# Learning what a nanobody needs at the RidA surface

Target, enamine deaminase RidA: MTRVMTLAAPRPGGHYEQAIVAGNTVFVSGQLGVLRGEDPTRPLRAQTLFALANMEAVLIASGCDRSRVVKTTVYVSDIADWDEVNAAYADFFGHHRPARSVVPAGLLHFGAKLEIEAIAVI

Starting nanobody: QVQLVESGGGLVQSGDSLRLSCTASGRTDDIKSMGWYRQAPGKRRELVADIIGDSFTDYADSVKGRFTISRDNTKDTVYLQMNSLKPEDTAVYYCNAATVGDPPSYWGKGTQVTVSS

In silico complex, binder last:
């Protein structure tokens, strides 16, 4: 197993790595829409794209990119945000369509509007 | 550390244009987004426009179609082209850079934009 660490993505704030590479499979830790100390009212599209940009920085450090993502799980604090999250997510992935779940969650860390985790293959 | 320097503010008439610029210096490699916020007296600081990741943009509804954010080829400078200015656009405009480090963001000192009727 390989632990992934890049300065291009948020340092882990707890007992986890940015990602674990097991064989050919990359498991990316959840990326929040805002970090500690940021304004949690930052617009949903901005939070979604920020989380996805950080996810990709971790993927690049793991030896792949967004085109190699096979599964995402998107946690939203409010399911009414589904359409706006989907639009930003689609802009990010373009023609690539990972398997996906969008899951309504309660309060997310730092008051974030969303959190995204991913599984990719090198 | 990152330092942000804004320029281009001033006093203009309603309907005029202004172009703000913000240059980042220092350790700029971990910047994930750059953009503009504004704060009018007695109001909360609000997002005006943002460039996130590679080139994804976001705009406040109140400025869509009038303001355009852009970045130069080096990505160290971001611009806000403000067209069709209204008195309601009067505020201090702050450059922001969101990073993945600690601190998670940096702010400029702000530049005043005043739009007279």
């Amino acid at each position: 197993m390989t632990r992934v660490m890049t300065l291009a993505a948020p340092r882990p704030g707890g007992h986890y790595e940015q990602a674990i590479v097991a064989g050919n499979t990359v498991f990316v830790s959840g990326q929040l829409g805002v970090l500690r100390g940021e304004d949690p009212t930052r617009p949903l599209r901005a939070q979604t794209l920020f989380a996805l940009a950080n996810m990709e920085a971790v993927l690049i450090a793991s030896g792949c990119d967004r085109s190699r993502v096979v599964k995402t799980t998107v946690y939203v604090s409010d399911i009414a945000d589904w359409d706006e999250v989907n639009a930003a997510y689609a802009d990010f992935f373009g023609h690539h369509r990972p398997a996906r779940s969008v899951v309504p969650a309660g309060l997310l860390h730092f008051g974030a509007k969303l959190e995204i985790e991913a599984i990719a293959v090198i | 550390q990152v330092q942000l320097v804004e320029s281009g503010g001033g006093l203009v008439q309603s309907g005029d244009s202004l172009r703000l610029s913000c240059t980042a210096s220092g350790r700029t490699d971990d910047i994930k987004s750059m953009g503009w916020y504004r704060q009018a007296p007695g109001k909360r600081r609000e997002l005006v426009a943002d460039i996130i990741g590679d080139s994804f943009t976001d705009y406040a509804d109140s400025v869509k179609g009038r303001f355009t954010i852009s970045r130069d080829n080096t990505k160290d400078t971001v611009y806000l082209q403000m067209n069709s200015l209204k008195p309601e656009d009067t505020a201090v405009y702050y450059c922001n850079a969101a990073t993945v480090g600690d601190p998670p963001s940096y702010w400029g000192k702000g530049t005043q934009v005043t739009v007279s009727s």

The structures and binding effects below are all computed estimates, not measurements, and would need experiments to confirm them.

## 1. Thr99Ser/Pro104Lys

Take the starting nanobody as the template, numbered sequentially along its chain. What happens when two CDR3 residues change together, Thr99 to serine and Pro104 to lysine?

Prediction: the mutant is predicted to bind better than the template, and both mutations are carried forward. Oddly, the mutated residues themselves touch less. Thr99 grazes the target's Leu35 and Phe50, while Ser99 grazes only Leu35. Pro104 rests against Leu35 and Glu38, while Lys104 lightly meets Leu35 and Arg36. The binder's Asp54 also loses its salt bridge with target Arg66. The benefit may come from neighbours: Ala98 now packs against Phe50, Pro103 against Leu35 and Ser105 against Glu38.

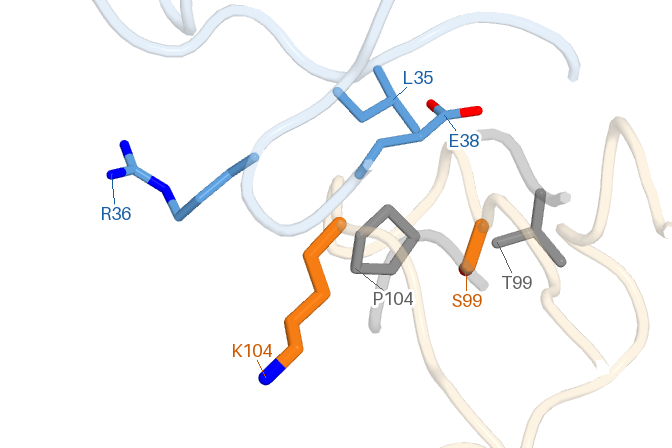
Close-up of Thr99Ser/Pro104Lys with target residues Leu35, Arg36 and Glu38; the old side chains are gray, the new ones orange and the target's residues blue. The close-ups each come from a single predicted structure, whose polar contacts are dashed; only those that persist from model to model count as bonds in the text.

## 2. Asp30Asn/Ile52Leu

The new template carries Ser99 and Lys104. Can it take asparagine for Asp30 in CDR1 along with leucine for Ile52 in CDR2?

Prediction: this mutant is expected to be a far weaker binder, so the template stands. Before the change, Asp30 only grazes target Leu7, whereas Ile52 nestles among Ala46, Leu49 and Phe50. Afterwards the model can't settle on a binding arrangement, leaving no new contacts to compare. Leucine is as greasy as isoleucine but branches differently, so shape may matter at position 52, though the pair doesn't show which mutation is responsible.

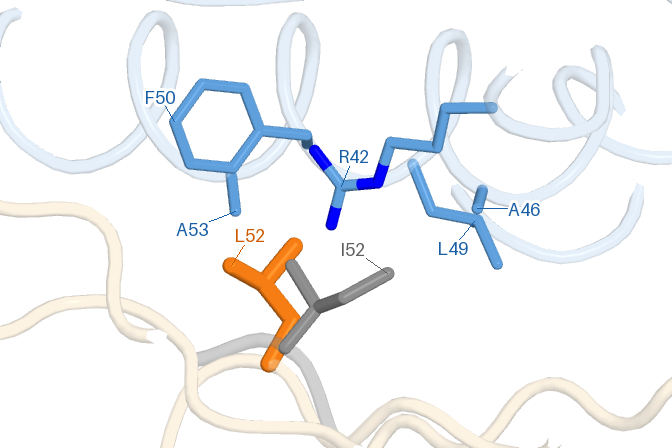
Close-up of Ile52Leu, laid onto the earlier design's pose, with target residues Ala46, Leu49 and Phe50.

## 3. Ile52Val/Thr57Gln/Asp58Tyr

What if three CDR2 residues change at once: Ile52 to valine, Thr57 to glutamine and Asp58 to tyrosine?

Prediction: the mutant is expected to bind about as well as the template, which is kept. Val52 holds on to Phe50 but gives up Ala46 and Leu49. Gln57 loses a light touch on Arg45. Asp58 has a salt bridge with Arg45, while Tyr58 packs against Pro43 and Ala46 instead. The new nonpolar contacts of the tyrosine ring may offset the losses, but the three effects can't be separated.

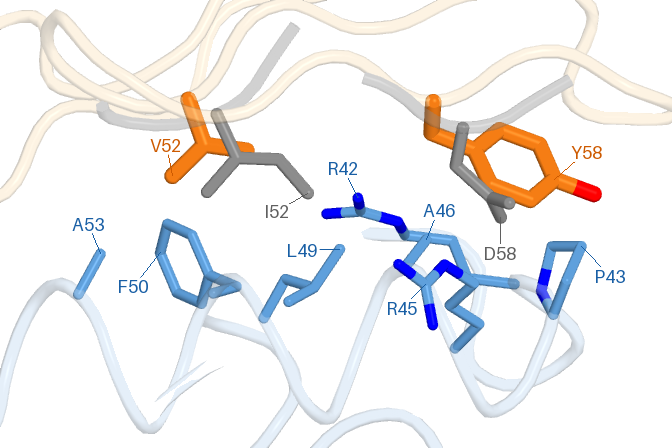
Close-up of Ile52Val and Asp58Tyr with target residues Pro43, Arg45, Ala46, Leu49 and Phe50.

## 4. Gly101Gln

Gly101 sits in CDR3 and has no side chain. Can glutamine take its place?

Prediction: far worse binding is predicted for this mutant, and the glycine stays. In the template, the backbone of Gly101 hydrogen-bonds to target Arg11. With Gln101, the nanobody has no reliable placement on the target. As this is a single mutation, the drop belongs to it, and the likeliest reason is bulk: glutamine adds a long side chain where there was none.

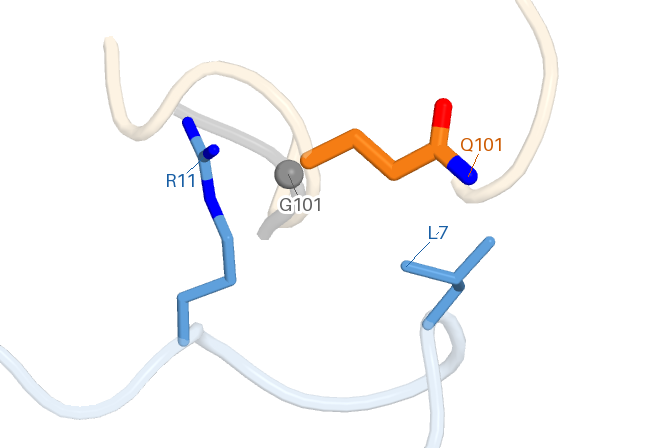
Close-up of Gly101Gln with target residues Leu7 and Arg11.

## 5. Arg27Lys/Phe56Tyr/Ala98Val

Each of these mutations looks mild: Arg27 to lysine in CDR1, Phe56 to tyrosine in CDR2 and Ala98 to valine in CDR3. Does the trio pass unnoticed?

Prediction: no, the mutant is predicted to bind worse, and none of the three is kept. Arg27 sits near target Arg11, a like charge, and Lys27 has no lasting contact. Val98 keeps Phe50 and adds Glu38. Phe56 packs on Leu49 and Phe92, but Tyr56 keeps only Leu49. The polar hydroxyl of tyrosine may suit this greasy spot less well, although the trio leaves that unproven.

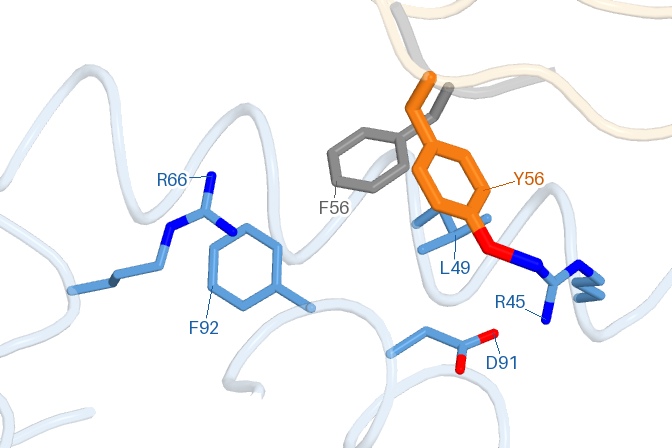
Close-up of Phe56Tyr with target residues Leu49 and Phe92 among those drawn.

## 6. Phe56Tyr/Thr57Asp/Val100Ile

Tyrosine returns at position 56, now with aspartate for Thr57 beside it and isoleucine for Val100 in CDR3. How does this combination fare?

Prediction: the mutant is expected to be a much weaker binder, and the template is unchanged. There, Phe56 meets Leu49 and Phe92, Thr57 brushes Arg45, and Val100 packs against Ala8, Ala9 and Pro10 while its backbone hydrogen-bonds with that of Arg11. The mutant's position on the target is too uncertain to read. Isoleucine is slightly larger than valine and may crowd its neighbours, but any of the three could be to blame.

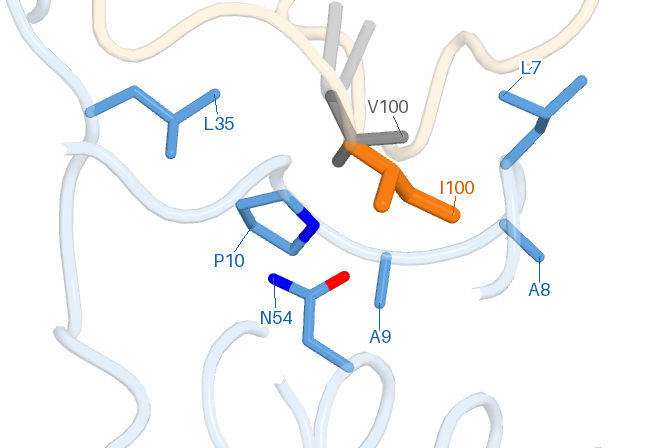
Close-up of Val100Ile, laid onto the earlier design's pose, with target residues Ala8, Ala9 and Pro10 among those drawn.

## 7. Lys32Thr/Ala98Phe

Here a long side chain becomes short and a small one becomes large: Lys32 in CDR1 to threonine, Ala98 in CDR3 to phenylalanine. Does the exchange work?

Prediction: binding is predicted to be far worse, so Lys32 and Ala98 remain. The Lys32 side chain hydrogen-bonds to the backbone of target Ala8 and lies along Phe50 and Asn54, and Ala98 also packs on Phe50. No dependable arrangement emerges for the mutant. Both size changes fall beside Phe50, which may be why they are poorly tolerated, but the pair doesn't say which matters more.

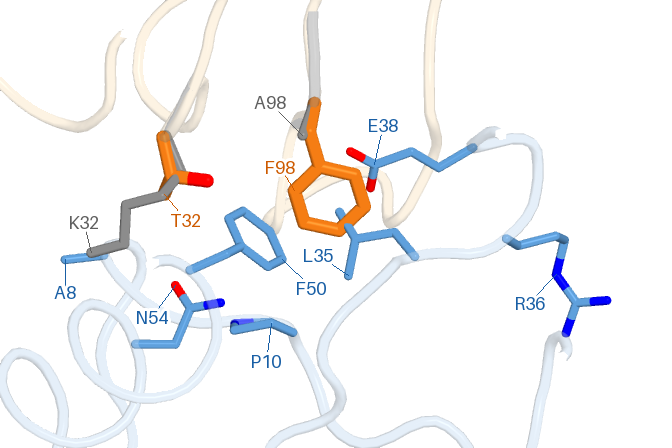
Close-up of Lys32Thr and Ala98Phe, laid onto the earlier design's pose, with target residues Ala8, Phe50 and Asn54 among those drawn.

## 8. Asp30Leu/Ser99Glu

Now Asp30 in CDR1 loses its charge to leucine, while Ser99 in CDR3 gains one as glutamate. Is the balance favorable?

Prediction: this mutant, too, is expected to bind far more weakly, and the template carries on. Asp30 and Ser99 have only light contacts, with target Leu7 and Leu35 respectively, so little in the template foretells so large a drop. The mutant's pose is lost. A charged glutamate beside greasy Leu35 may be unwelcome, but that is only a guess while the two mutations are joined.

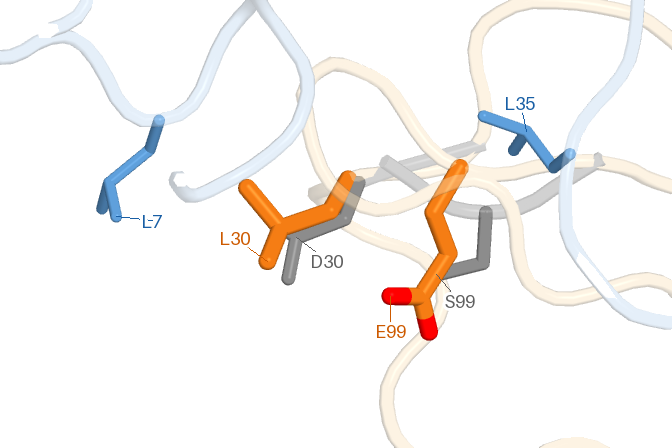
Close-up of Ser99Glu and Asp30Leu, laid onto the earlier design's pose, with target residues Leu7 and Leu35.

## 9. Asp58Val

Asp58, in CDR2, is negatively charged. What does uncharged valine do there on its own?

Prediction: the mutant is predicted to bind far better and becomes the template. Asp58 packs against target Arg45 and forms a salt bridge with it. Val58 gives up the salt bridge, still packs on Arg45 and adds Ala46. A nonpolar side chain may simply suit this spot better, although one extra contact hardly accounts for so large a gain.

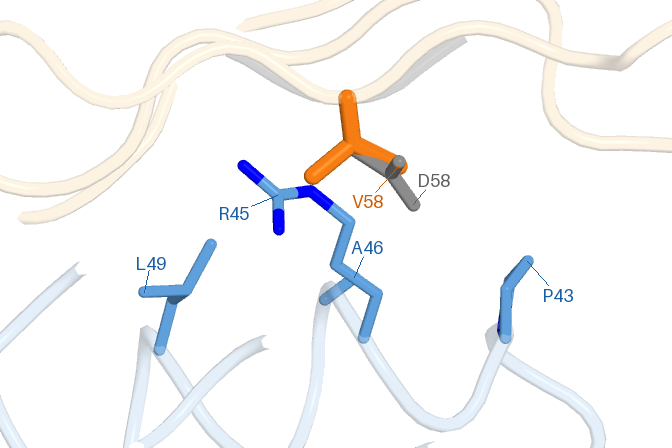
Close-up of Asp58Val with target residues Arg45 and Ala46 among those drawn.

## 10. Ile52Tyr

With Val58 in place, can Ile52 in CDR2 become the much larger tyrosine?

Prediction: a far weaker binder is expected, and isoleucine is retained. Ile52 packs against Ala46, Leu49 and Phe50 of the target, and with Tyr52 the model finds no trustworthy pose. The single mutation carries the whole effect. Tyrosine's bulk is a plausible cause, since the residue it replaces is already surrounded by target side chains.

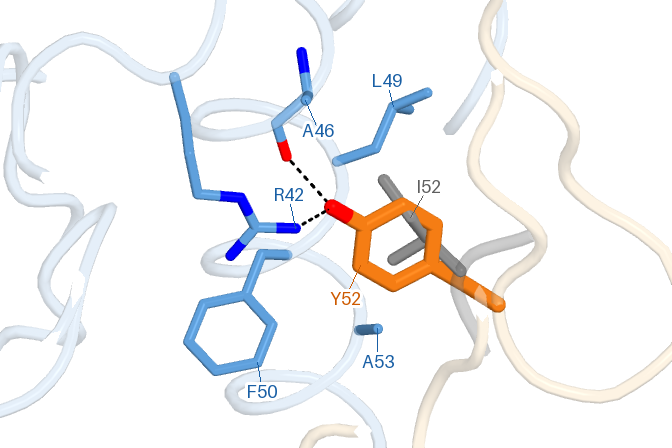
Close-up of Ile52Tyr with target residues Ala46, Leu49 and Phe50 among those drawn.

## 11. Phe56Leu/Ser99Arg/Pro103Ala

Phe56 in CDR2 becomes leucine, while in CDR3 Ser99 becomes arginine and Pro103 alanine. Does the template gain from the three?

Prediction: the mutant is predicted to bind worse, and all three are dropped. Leu56 keeps Leu49 but loses Phe92, perhaps because it lacks the broad aromatic ring. Arg99 grazes Leu35 just as Ser99 did, and Ala103 swaps firm packing on Leu35 for light touches on Leu35 and Arg36. Elsewhere Lys32 loses Asn54 and Ser105 loses Glu38, while Asp30 gains Leu7. The shares of blame stay unknown.

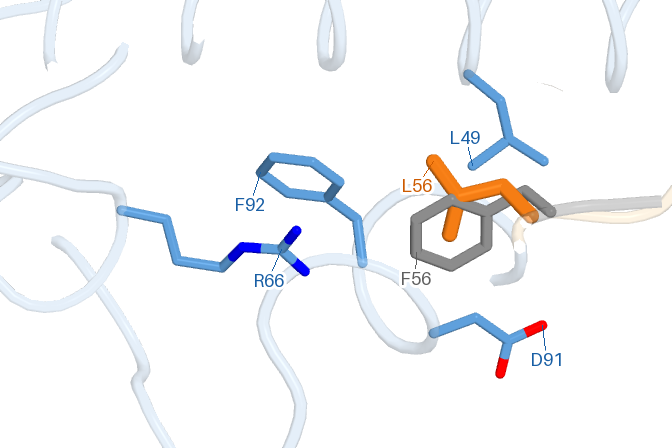
Close-up of Phe56Leu with target residues Leu49 and Phe92 among those drawn.

## 12. Lys32Leu/Gly101Pro

Can greasy leucine replace Lys32 in CDR1 while proline replaces Gly101 in CDR3?

Prediction: this mutant is expected to bind far worse, leaving the template as it was. Lys32 hydrogen-bonds to the backbone of Ala8 and packs on Phe50, Ala53 and Asn54; Leu32 keeps only Phe50, perhaps because it is shorter. Pro101 actually gains, packing on Leu7 and forming a backbone hydrogen bond with Arg11. But Ala98 loses Phe50 and Ser105 loses Glu38, and the two mutations can't be judged apart.

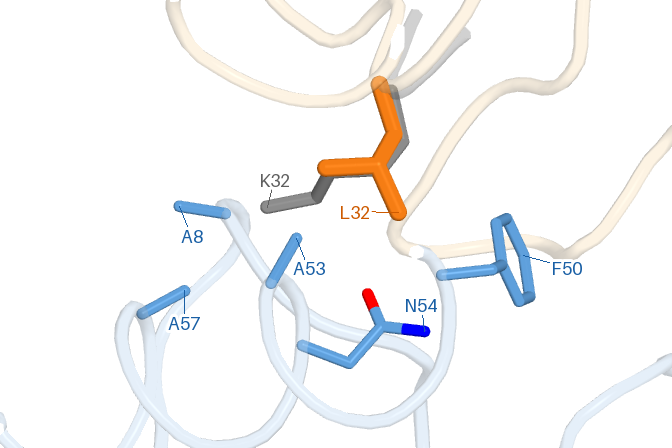
Close-up of Lys32Leu with target residues Ala8, Phe50, Ala53 and Asn54 among those drawn.

## 13. Ala98Pro/Gly101Ser/Ser105Gly

Three CDR3 mutations arrive together: Ala98 to proline, Gly101 to serine and Ser105 to glycine. How does the loop cope?

Prediction: worse binding is predicted, and the loop keeps its template sequence. Pro98 holds Phe50 and adds Glu38, but Ser101 loses the light touches on Leu7 and Arg11. Gly105 loses Glu38, as might be expected without a side chain. Ile52 also lets go of Phe50, and Pro103 of Leu35. A regained salt bridge between Asp54 and target Arg66 doesn't make up for this.

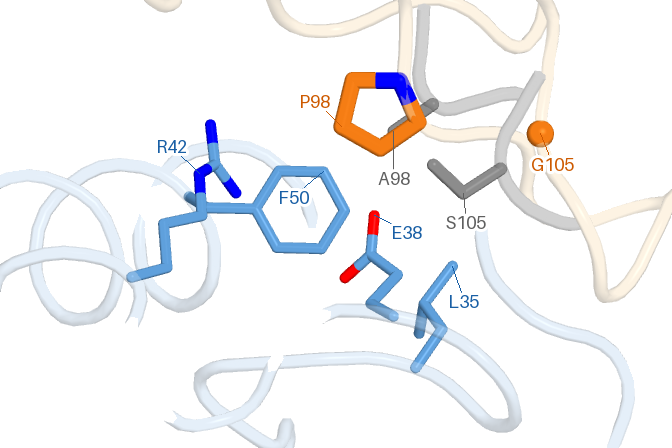
Close-up of Ala98Pro and Ser105Gly with target residues Glu38 and Phe50 among those drawn.

## 14. Asp30Gly

What if Asp30 in CDR1 is trimmed to glycine, with nothing else altered?

Prediction: the mutant is expected to bind about equally well, and Asp30 is kept. Asp30 just grazes target Leu7, and Gly30 has no lasting contact. With so little to lose, a flat result is reasonable.

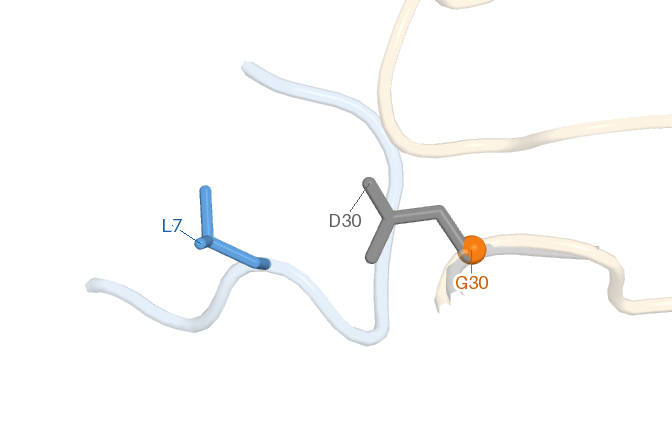
Close-up of Asp30Gly with target residue Leu7.

## 15. Val100Leu

Leucine is only one carbon larger than valine. Does Val100 in CDR3 tolerate the swap?

Prediction: it doesn't appear to; the mutant is predicted to bind far worse, and valine stays. Val100 packs on Ala8, Ala9, Pro10 and Phe50. Leu100 keeps the first three but loses Phe50, while Pro103 gains Arg36. The larger side chain may fit less well, though the contacts alone don't explain so steep a fall.

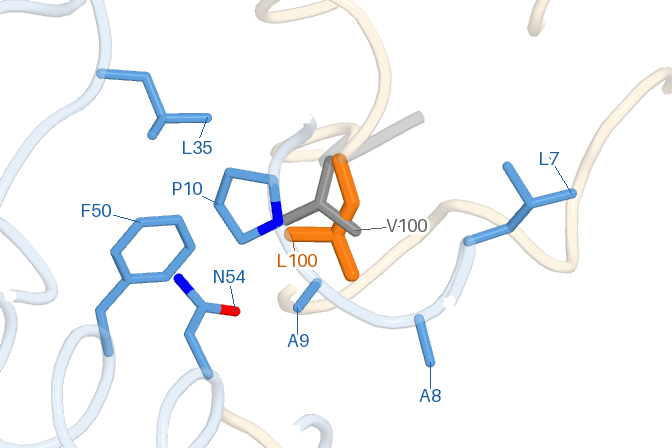
Close-up of Val100Leu with target residues Ala8, Ala9, Pro10 and Phe50 among those drawn.

## 16. Lys32Met/Pro103Ile/Ser105Ala

Lys32 in CDR1 becomes methionine, while in CDR3 Pro103 becomes isoleucine and Ser105 alanine. Is this more nonpolar set an asset?

Prediction: the mutant is expected to be a stronger binder, and all three mutations enter the template. Met32 gives up the hydrogen bond to Ala8 but still packs on Phe50, Ala53 and Asn54. Ile103 trades Leu35 for Pro10, Arg11 and Arg36, and Ala105 keeps Glu38. Asp30 gains Leu7, and Asp54 regains its salt bridge with Arg66 despite lying near like-charged Glu56. The added nonpolar character may help, but the credit is shared.

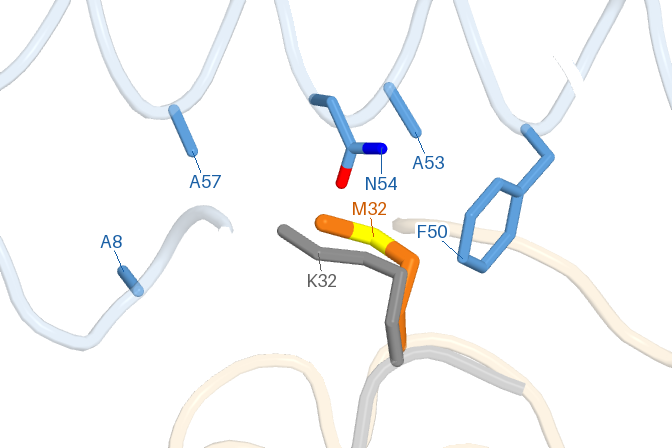
Close-up of Lys32Met with target residues Phe50, Ala53 and Asn54 among those drawn.

## 17. Lys104Arg

Finally, Lys104 in CDR3 becomes arginine, another positively charged residue. Does it matter?

Prediction: hardly; binding is predicted to be about the same, and lysine remains. Lys104 lightly touches Leu35 and Glu38, while Arg104 touches only Leu35. Ser33 gains a hydrogen bond to target Arg42. Keeping the charge the same may explain the small effect.

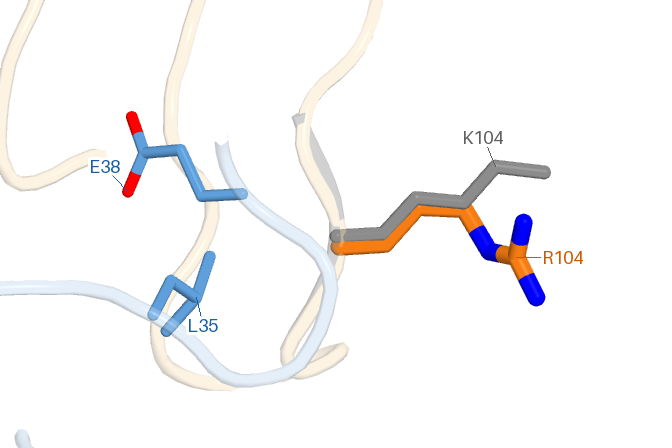
Close-up of Lys104Arg with target residues Leu35 and Glu38.

## The final design

The best design is the template from trial 16, with Lys32Met, Asp58Val, Thr99Ser, Pro103Ile, Pro104Lys and Ser105Ala. It is predicted to bind far better than the starting nanobody.

Final nanobody: QVQLVESGGGLVQSGDSLRLSCTASGRTDDIMSMGWYRQAPGKRRELVADIIGDSFTVYADSVKGRFTISRDNTKDTVYLQMNSLKPEDTAVYYCNAASVGDIKAYWGKGTQVTVSS

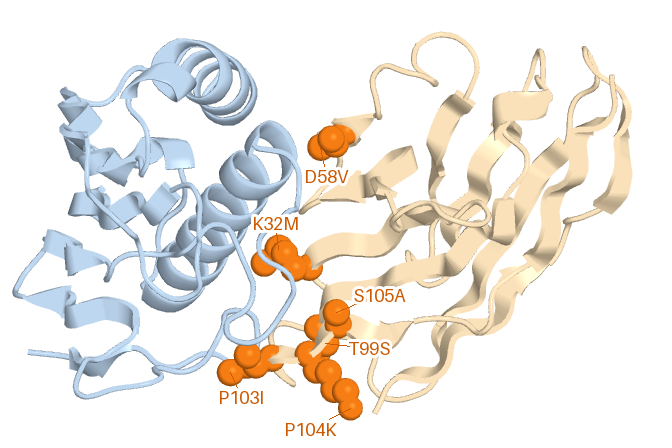
The whole final complex, with the target pale blue, the binder pale orange and the side chains that differ from the start shown as orange spheres.

## What this target wants from a binder

The predictions favor a mostly nonpolar binder surface whose side chains are closely matched in size. In CDR2, position 52 favors isoleucine against Ala46, Leu49 and Phe50. Tyrosine alone is costly there, leucine fares badly in a pair, and valine is tolerated in a trio. Position 56 favors phenylalanine, since both tyrosine and leucine lose Phe92 in weaker combinations. Position 58 favors valine over aspartate, the clearest single gain.

In CDR3, valine suits position 100, and leucine there is costly. Position 101 favors glycine, whose backbone bonds to Arg11: glutamine alone is harmful, and serine and proline appear only in weaker combinations. Small alanine looks safest at 98, with the same caution. Isoleucine at 103 and alanine at 105 belong to a successful trio, so their separate worth is unknown.

In CDR1, position 32 seems to want a long side chain that reaches Phe50, Ala53 and Asn54. Lysine and methionine do this, while the shorter threonine and leucine appear in much weaker pairs. Position 30 tolerates glycine, and 104 accepts either lysine or arginine.

Charge still has a place: in the final model, Asp50 pairs with Arg42 and Asp54 with Arg66. Neither was varied, so keeping them is a cautious choice rather than a tested one. Above all, the predictions advise against adding bulk at positions 52, 100 and 101.